# Antibody Fv replacements against a DUF7661 domain-containing protein

The target was a DUF7661 domain-containing protein from Gammaproteobacteria.

Target sequence: MKFDIYGRKILEVVRSNGEWLALYPGSGGTKRKAEDIVIPEHLSEDELEEYIADVFHEWATPERSEVRRV

Starting Fv, numbered sequentially along each chain: VH: QVQLQESGPGLVKPSETLSLTCTVSGGSIRFFDKSWVRQPPGKGLEWIGYIDYNGKTDYNPSLKSRLTISVDMSKSQFSLTLSSATAADTAVYYCARETGLYGDGGLAYWGQGTLVTVSS VL: DIVMTQSPLSLPVTPGEPASISCRSSQSLLNSRGYSALAWYLQKPGQSPQLLIYLASKRASGVPDRFSGSGSGTDFTLKISRVEAEDVGVYYCMQYLQTPYTFGQGTRLEIK

Predicted starting complex, target first:
Amino acid sequence: MKFDIYGRKILEVVRSNGEWLALYPGSGGTKRKAEDIVIPEHLSEDELEEYIADVFHEWATPERSEVRRV
Amino acid sequence: QVQLQESGPGLVKPSETLSLTCTVSGGSIRFFDKSWVRQPPGKGLEWIGYIDYNGKTDYNPSLKSRLTISVDMSKSQFSLTLSSATAADTAVYYCARETGLYGDGGLAYWGQGTLVTVSS
Amino acid sequence: DIVMTQSPLSLPVTPGEPASISCRSSQSLLNSRGYSALAWYLQKPGQSPQLLIYLASKRASGVPDRFSGSGSGTDFTLKISRVEAEDVGVYYCMQYLQTPYTFGQGTRLEIK
């Protein structure tokens, strides 16, 4: 799953070993662990968008006011 | 722009229950720890306790026997009660919420504070 | 409980000069992710506390870059590179590694 966070960054979220893994794109196609968010393991998939939106809510602008799944 | 606002009576009689409500706007009440902090006039800050996203509470041991923190999701509010109030409970009471950044960013969002005086 | 000790407790400063505030914890504040769970707050006269620094060194949103935090484990420092009149107030460190969360006694910064 990928989320566009207020037009600022793309976050990839993967379910792995009972946990949510959050990744940013790195150079050369390498992915890096996103250190600025920790997603609780018991959140359901349908809660992720709201959670991400709250964590990064200060990134919102009038022109880019949404976190959306891409 | 998460905003928090405390409300409740400013005067409480000794032995009665101190009760406050914090209203959260501009952000989720659900996902992050919600704390109460108090400050006696002219003194330092004391953390009272929090309620987490699962409804679990953790209280300062100094207050635990008298303290309840609860949440009302439908009103976007969380509340504090402190039973058997004494003059030592006179303080400015703040509600606060953690930042979600880096998984544990401390208390980032604070209300304006409300003075509660315990006096006969 | 983790005891937080600040020094100095009173800090008169000339505008434009640097200032430094120390905070020590009675035990390590390192969490399982390698960050120190230490925050700095400024309480301006008549206002609620505002977060300046979290995880020992990360500036909160909107905080000017003249504020910096450093240290790890048990010894922490808040620095203001050039003090301005709006920086007047009481500075608190707080540990949030484990409950009960605990604050230092406060450092009153004043313009002399």
């Amino acid at each position: 799953m990928k989320f566009d966070i207020y037009g600022r960054k793309i976050l990839e979220v993967v379910r792995s070993n009972g946990e949510w893994l959050a990744l940013y794109p790195g150079s050369g196609g390498t992915k890096r662990k996103a250190e600025d968010i920790v997603i609780p393991e018991h959140l359901s998939e349908d809660e992720l968008e709201e959670y991400i939106a709250d964590v990064f809510h200060e990134w919102a602008t009038p022109e880019r006011s949404e976190v959306r799944r891409v | 722009q998460v905003q928090l606002q405390e409300s409740g009576p400013g005067l409480v009689k000794p032995s009665e229950t101190l009760s406050l409500t914090c209203t959260v706007s501009g952000g989720s009440i659900r996902f992050f720890d919600k704390s109460w902090v108090r400050q006696p006039p002219g003194k330092g800050l004391e953390w009272i306790g929090y309620i987490d996203y699962n409804g679990k509470t953790d209280y300062n041991p100094s207050l635990k026997s008298r303290l309840t923190i609860s949440v009302d999701m439908s009103k976007s509010q969380f509340s504090l009660t402190l039973s058997s109030a004494t003059a030592a409970d006179t303080a400015v009471y703040y509600c606060a919420r953690e930042t979600g950044l880096y998984g544990d960013g401390g208390l980032a969002y604070w209300g304006q504070g409300t003075l509660v005086t315990v006096s006969s | 409980d983790i005891v937080m000790t600040q020094s100095p407790l009173s800090l008169p400063v000339t505008p434009g000069e640097p200032a430094s505030i120390s905070c020590r914890s009675s035990q390590s504040l390192l969490n399982s992710r390698g960050y120190s769970a230490l925050a700095w707050y400024l309480q301006k006269p008549g206002q609620s506390p505002q977060l300046l620094i979290y995880l020992a060194s990360k500036r909160a949103s909107g905080v000017p870059d003249r504020f910096s935090g450093s240290g790890s484990g048990t010894d922490f420092t808040l620095k203001i590179s050039r003090v301005e009149a709006e920086d007047v107030g009481v500075y608190y460190c707080m540990q949030y590694l484990q409950t009960p969360y605990t604050f230092g006694q406060g450092t009153r910064l004043e313009i002399k």

All structures and binding effects here came from computation rather than measurement.

## Heavy-chain N to V at position 54

Replacing N54 with V had a strongly negative predicted effect. In CDR-H2, the asparagine had only grazed target H42, yet the valine mutant could not be placed reliably on the target. So slight a contact did not explain the result. The starting design remained the incumbent.

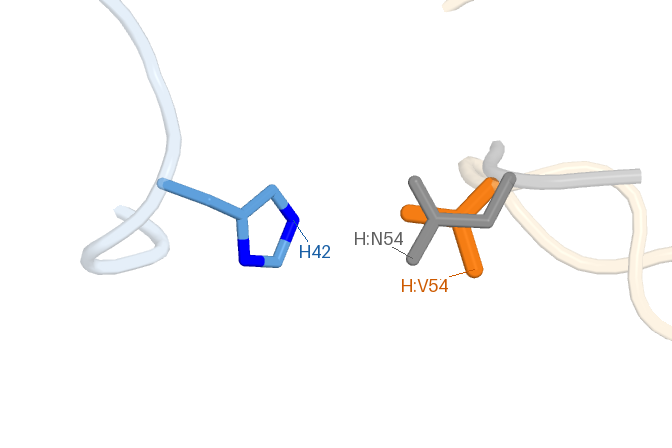
Heavy-chain N to V at position 54 near target H42, with the old side chain gray, the new one orange and target residues blue. Throughout, dashed lines are the polar contacts of just the one model drawn; the text goes by what most predictions agree on, which may be fewer bonds.

## Heavy-chain G to I at position 27, R to K at 30 and L to I at 101

Together, these replacements had a positive predicted effect, and all three passed into the new incumbent. In CDR-H1, G27 had hardly reached target D54, whereas I27 lay against both D54 and H57. K30 kept the salt bridge that arginine had made with target E47, and I101 in CDR-H3 preserved the hydrophobic contact with target F56. The added packing at position 27 was a plausible contributor, but no replacement was tested alone.

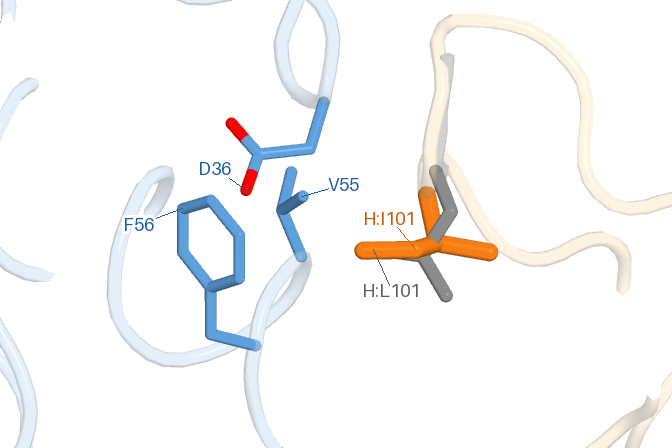
Heavy-chain L to I at position 101, with target D36, V55 and F56.

## Heavy-chain D to S at position 33, R to K at 97 and G to N at 100

For this trio the predicted effect was strongly negative, and no dependable complex emerged. D33 in CDR-H1 had made no lasting target contact. In CDR-H3, R97 had formed a salt bridge with target D54, and G100 had brushed target D36 and V55. This mutant alone could not separate their contributions.

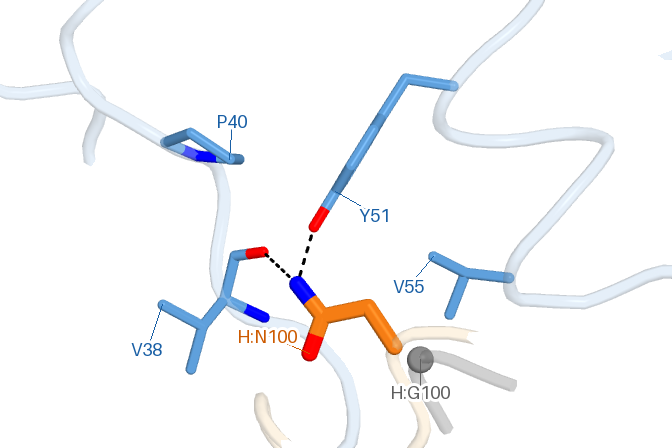
Heavy-chain G to N at position 100, with target V38, P40, Y51 and V55.

## Heavy-chain G to N at position 100

On its own, N100 had a negative predicted effect. Where glycine had made only glancing contacts, asparagine rested against target V55 and hydrogen-bonded to its backbone. Heavy-chain F31 also gained contact with target E47.

However, heavy-chain V2 lost target H57, I101 lost target F56, and Y102 lost its backbone hydrogen bond with target D36. Making room for a side chain probably shifted the loop, costing more than the new contacts repaid. The incumbent kept its glycine.

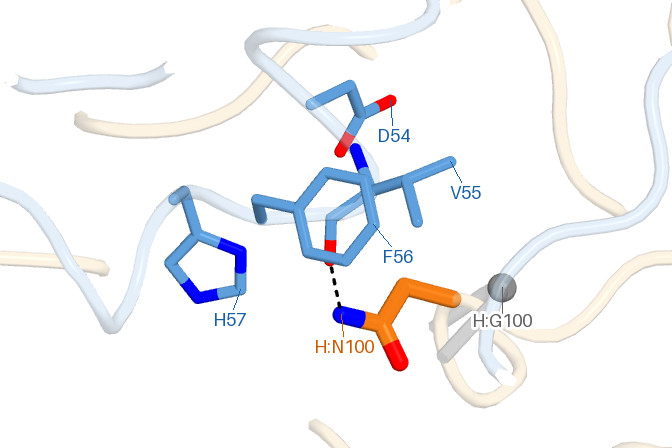
Heavy-chain G to N at position 100, with target D54, V55, F56 and H57.

## Heavy-chain I to G at position 27 and Y to F at 102, light-chain R to K at 33

The predicted effect of the three was sharply negative, with the binding mode left uncertain. Glycine removed the side chain that had met target D54 and H57. Phenylalanine took the hydroxyl off Y102, which had lain along target E35 and D36, and lysine replaced a CDR-L1 arginine resting on target V38. Any of these could have contributed.

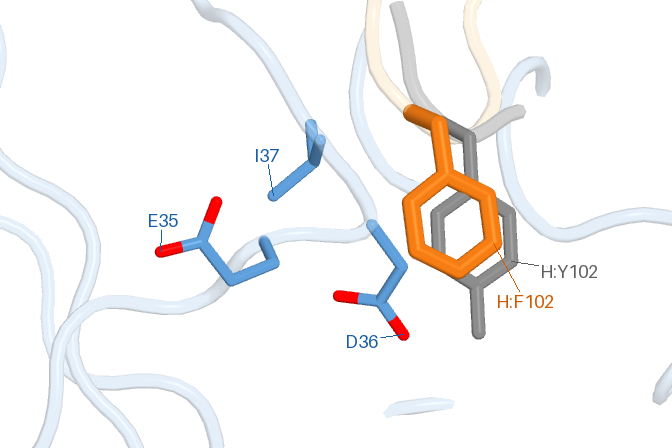
Heavy-chain Y to F at position 102, with target E35, D36 and I37.

## Heavy-chain R to K at position 97

Lysine alone at position 97 had a large negative predicted effect. R97 had paired with target D54, and the mutant gave no credible complex despite keeping the charge. Arginine's longer reach and flat guanidinium group, which can engage both carboxylate oxygens, probably mattered here.

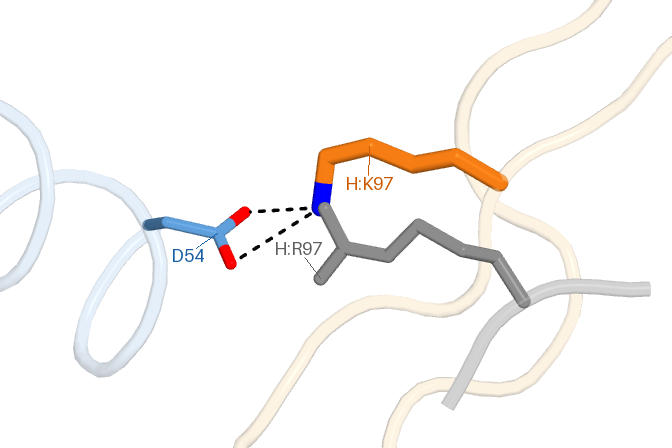
Heavy-chain R to K at position 97, with target D54.

## Heavy-chain S to K at position 28, Y to Q at 102 and Y to N at 109

This combination's predicted effect was strongly negative. S28 had only skimmed target E50 and D54, but Y102 had covered target E35 and D36, and Y109 had hydrogen-bonded to target E58. The mutant had no reliable placement. Losing two aromatic rings was a possible cause, though lysine could not be cleared.

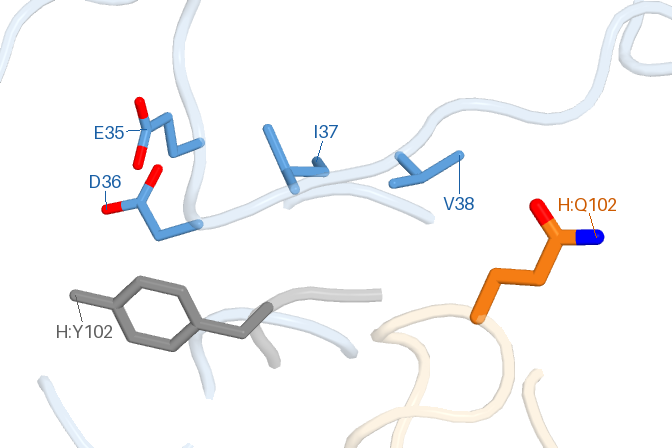
Heavy-chain Y to Q at position 102, with target E35, D36, I37 and V38.

## Heavy-chain I to F at position 101, light-chain R to K at 33 and Y to F at 35

A heavily negative predicted effect followed these replacements. Heavy-chain I101 had sat against target F56, while light-chain R33 had met target V38 and Y35 had grazed target E35. With no trustworthy model of the mutant complex, the effect could not be traced to one contact.

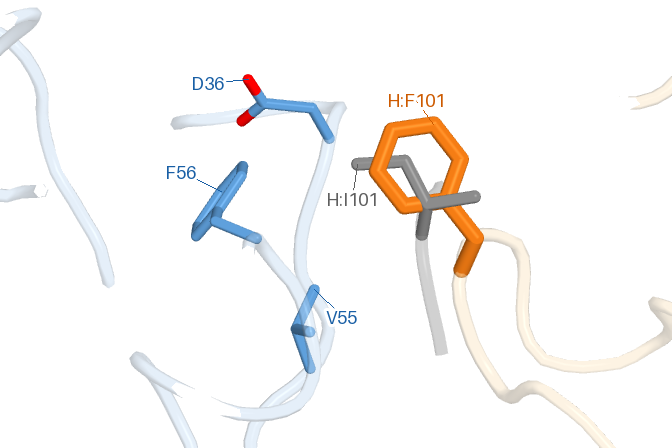
Heavy-chain I to F at position 101, with target D36, V55 and F56.

## Light-chain R to K at position 33

By itself, K33 had a strongly negative predicted effect. The arginine had rested on target V38 and, in the starting design, had hydrogen-bonded to the backbone of target E35. Lysine yielded no settled complex, suggesting that arginine's shape mattered beyond its charge. This replacement could have accounted for the results of both earlier combinations containing it.

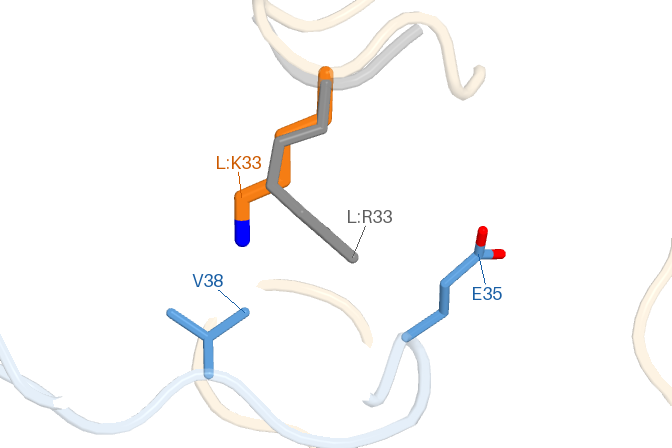
Light-chain R to K at position 33, with target E35 and V38.

## Heavy-chain F to L at position 32, G to T at 100 and I to V at 101

Here the predicted effect was very negative, and the Fv's position became uncertain. F32 in CDR-H1 had nestled against target Y51, D54 and V55, and I101 against target F56. Both side chains shrank, while threonine added bulk at position 100. Weaker packing and crowding were both plausible, but neither was isolated.

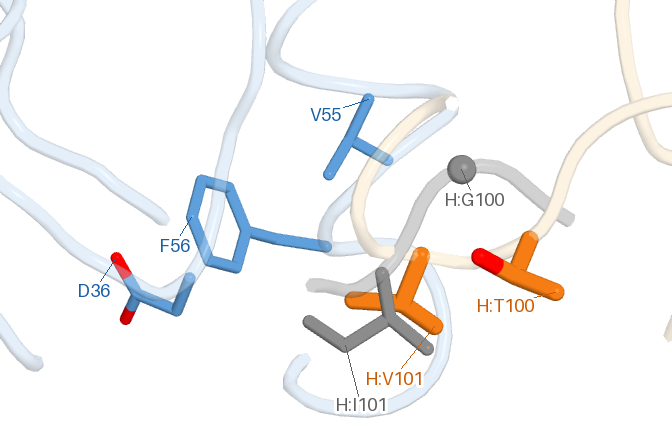
Heavy-chain I to V at position 101 and G to T at 100, with target D36, V55 and F56.

## Heavy-chain I to F at position 101

With F101 as the only replacement, the predicted effect was strongly negative. A complex was still modelled, but the phenylalanine had lost isoleucine's contact with target F56 and merely brushed target D36. The rigid ring apparently did not fit where leucine and isoleucine had.

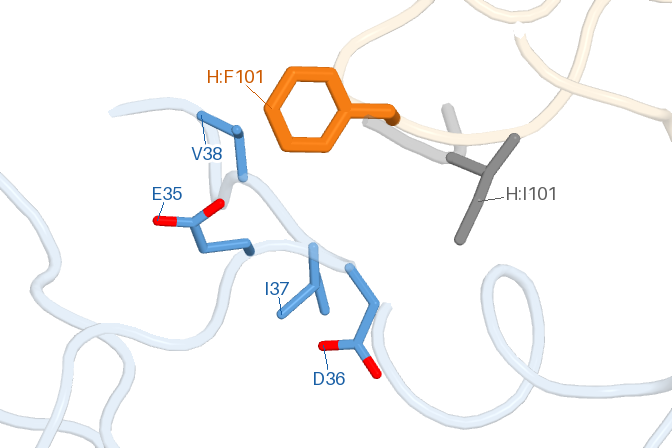
Heavy-chain I to F at position 101, with target E35, D36, I37 and V38.

## Heavy-chain F to Y at position 32

Tyrosine at position 32 had a sharply negative predicted effect. Phenylalanine had fitted against target Y51, D54 and V55, and one added hydroxyl left no convincing complex. The site may have lacked room or a hydrogen-bond partner for that group.

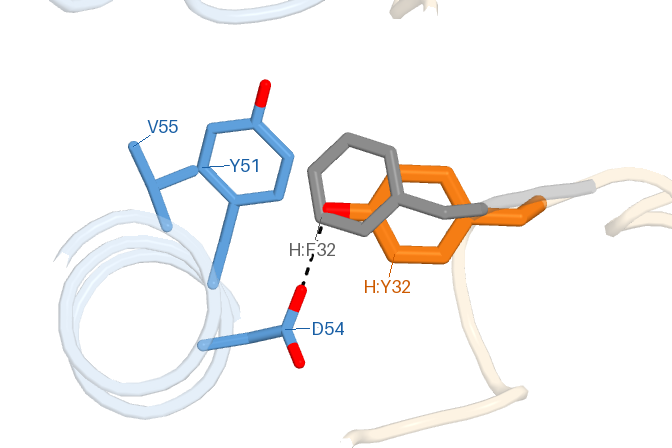
Heavy-chain F to Y at position 32, with target Y51, D54 and V55.

## Heavy-chain R to V at position 97

For V97, the predicted effect was strongly negative. Short, uncharged valine could not reproduce the salt bridge with target D54, and no reliable binding mode was found. Taken with the lysine mutant, this pointed to a need for arginine itself.

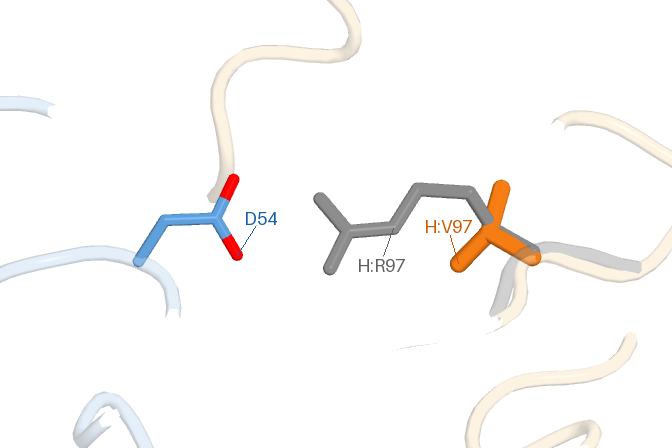
Heavy-chain R to V at position 97, with target D54.

## Heavy-chain T to W at position 99

Introducing W99 had a large negative predicted effect. This CDR-H3 threonine had only just reached target V55, and the tryptophan mutant could not be positioned with confidence. The much larger side chain may have crowded the interface or distorted the loop.

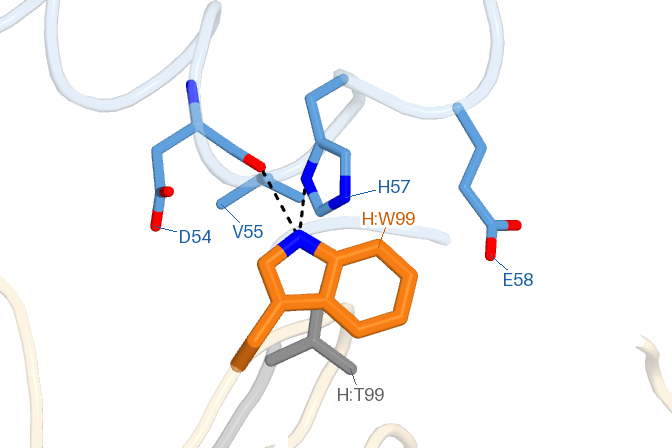
Heavy-chain T to W at position 99, with target D54, V55, H57 and E58.

## Heavy-chain S to Y at position 28, G to W at 100 and Y to A at 102

The joint predicted effect was strongly negative, with no dependable complex. Large rings replaced S28 and G100, which had made only light contacts, while alanine removed the ring that had covered target E35 and D36. The result was consistent with limited room at position 100 but did not establish it.

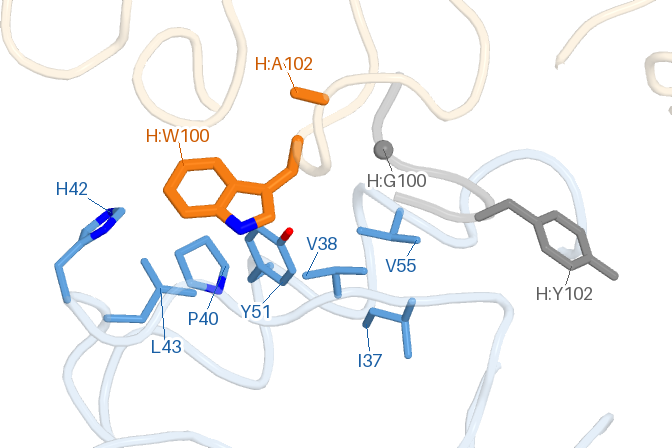
Heavy-chain Y to A at position 102 and G to W at 100, with target residues including I37, V38, Y51 and V55.

## Heavy-chain I to G at position 27 and K to W at 34, light-chain Y to F at 35

These replacements produced a very negative predicted effect and an uncertain placement. Heavy-chain I27 had met target D54 and H57, K34 had made no persistent contact, and light-chain Y35 had skimmed target E35. The starting design had tolerated G27, so that reversion was probably not the whole explanation.

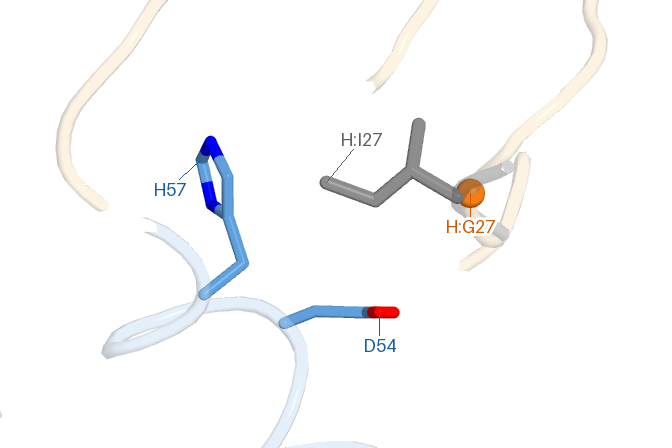
Heavy-chain I to G at position 27, with target D54 and H57.

## Heavy-chain D to S at position 33

Alone, S33 had a strongly positive predicted effect, and this mutant became the incumbent. Neither aspartate nor serine made a steady target contact, and heavy-chain Y53 even lost its hydrogen bond to target H42, so the contacts did not explain the gain. Removing a negative charge may have eased repulsion from the acidic target surface or helped the loops settle. In the earlier trio, any such benefit had apparently been masked by K97 and N100, each unfavorable alone.

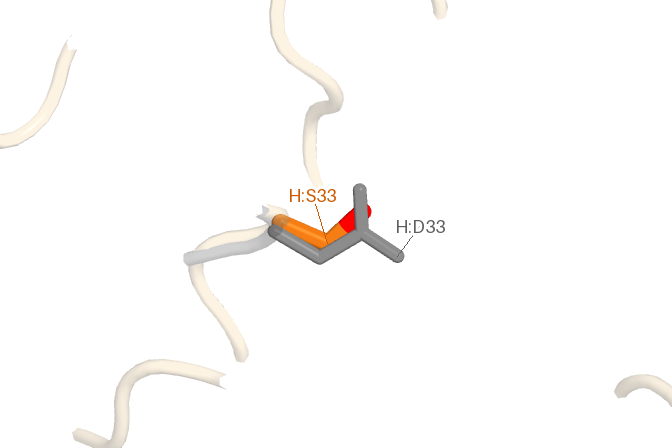
Heavy-chain D to S at position 33, with no target residue near enough to be drawn.

## What the predictions favored for this target

The best design carried four heavy-chain replacements: G to I at position 27, R to K at 30, D to S at 33 and L to I at 101. It was predicted to bind far better than the starting Fv, with a confidently modelled interface.

Final sequence: VH: QVQLQESGPGLVKPSETLSLTCTVSGISIKFFSKSWVRQPPGKGLEWIGYIDYNGKTDYNPSLKSRLTISVDMSKSQFSLTLSSATAADTAVYYCARETGIYGDGGLAYWGQGTLVTVSS VL: DIVMTQSPLSLPVTPGEPASISCRSSQSLLNSRGYSALAWYLQKPGQSPQLLIYLASKRASGVPDRFSGSGSGTDFTLKISRVEAEDVGVYYCMQYLQTPYTFGQGTRLEIK

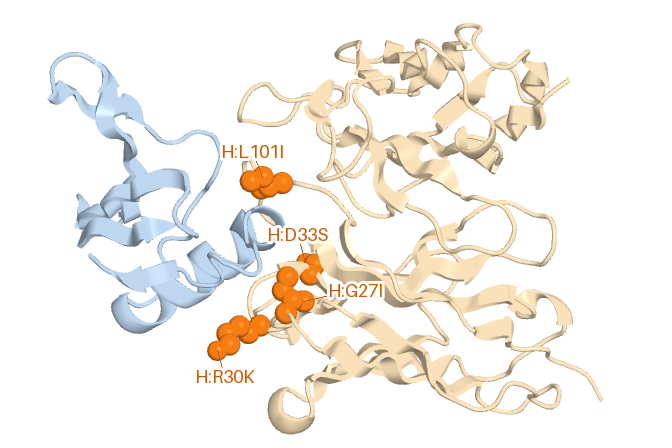
The whole final complex, with the target pale blue, the binder pale orange and side chains differing from the start as orange spheres.

The predictions favored positive charges and closely fitted nonpolar side chains against the target's acidic helical surface. On the heavy chain, that meant arginine at 97 for target D54, phenylalanines at 31 and 32 around target Y51, and an aliphatic residue at 101 for target F56. I27 added packing on target D54 and H57, and K30 ended up paired with target E50.

Around this core, heavy-chain Y102 and light-chain R33 held the target loop from E35 to V38, while heavy-chain Y53 met target H42 and Y109 hydrogen-bonded to target E58. Of these four, only R33 was tested alone.

The predictions also favored serine over aspartate at heavy-chain 33, and keeping heavy-chain N54, T99 and G100 despite their light contacts. They argued against extra bulk at heavy-chain 99 to 101, a hydroxyl on heavy-chain F32, and lysine in place of heavy-chain R97 or light-chain R33.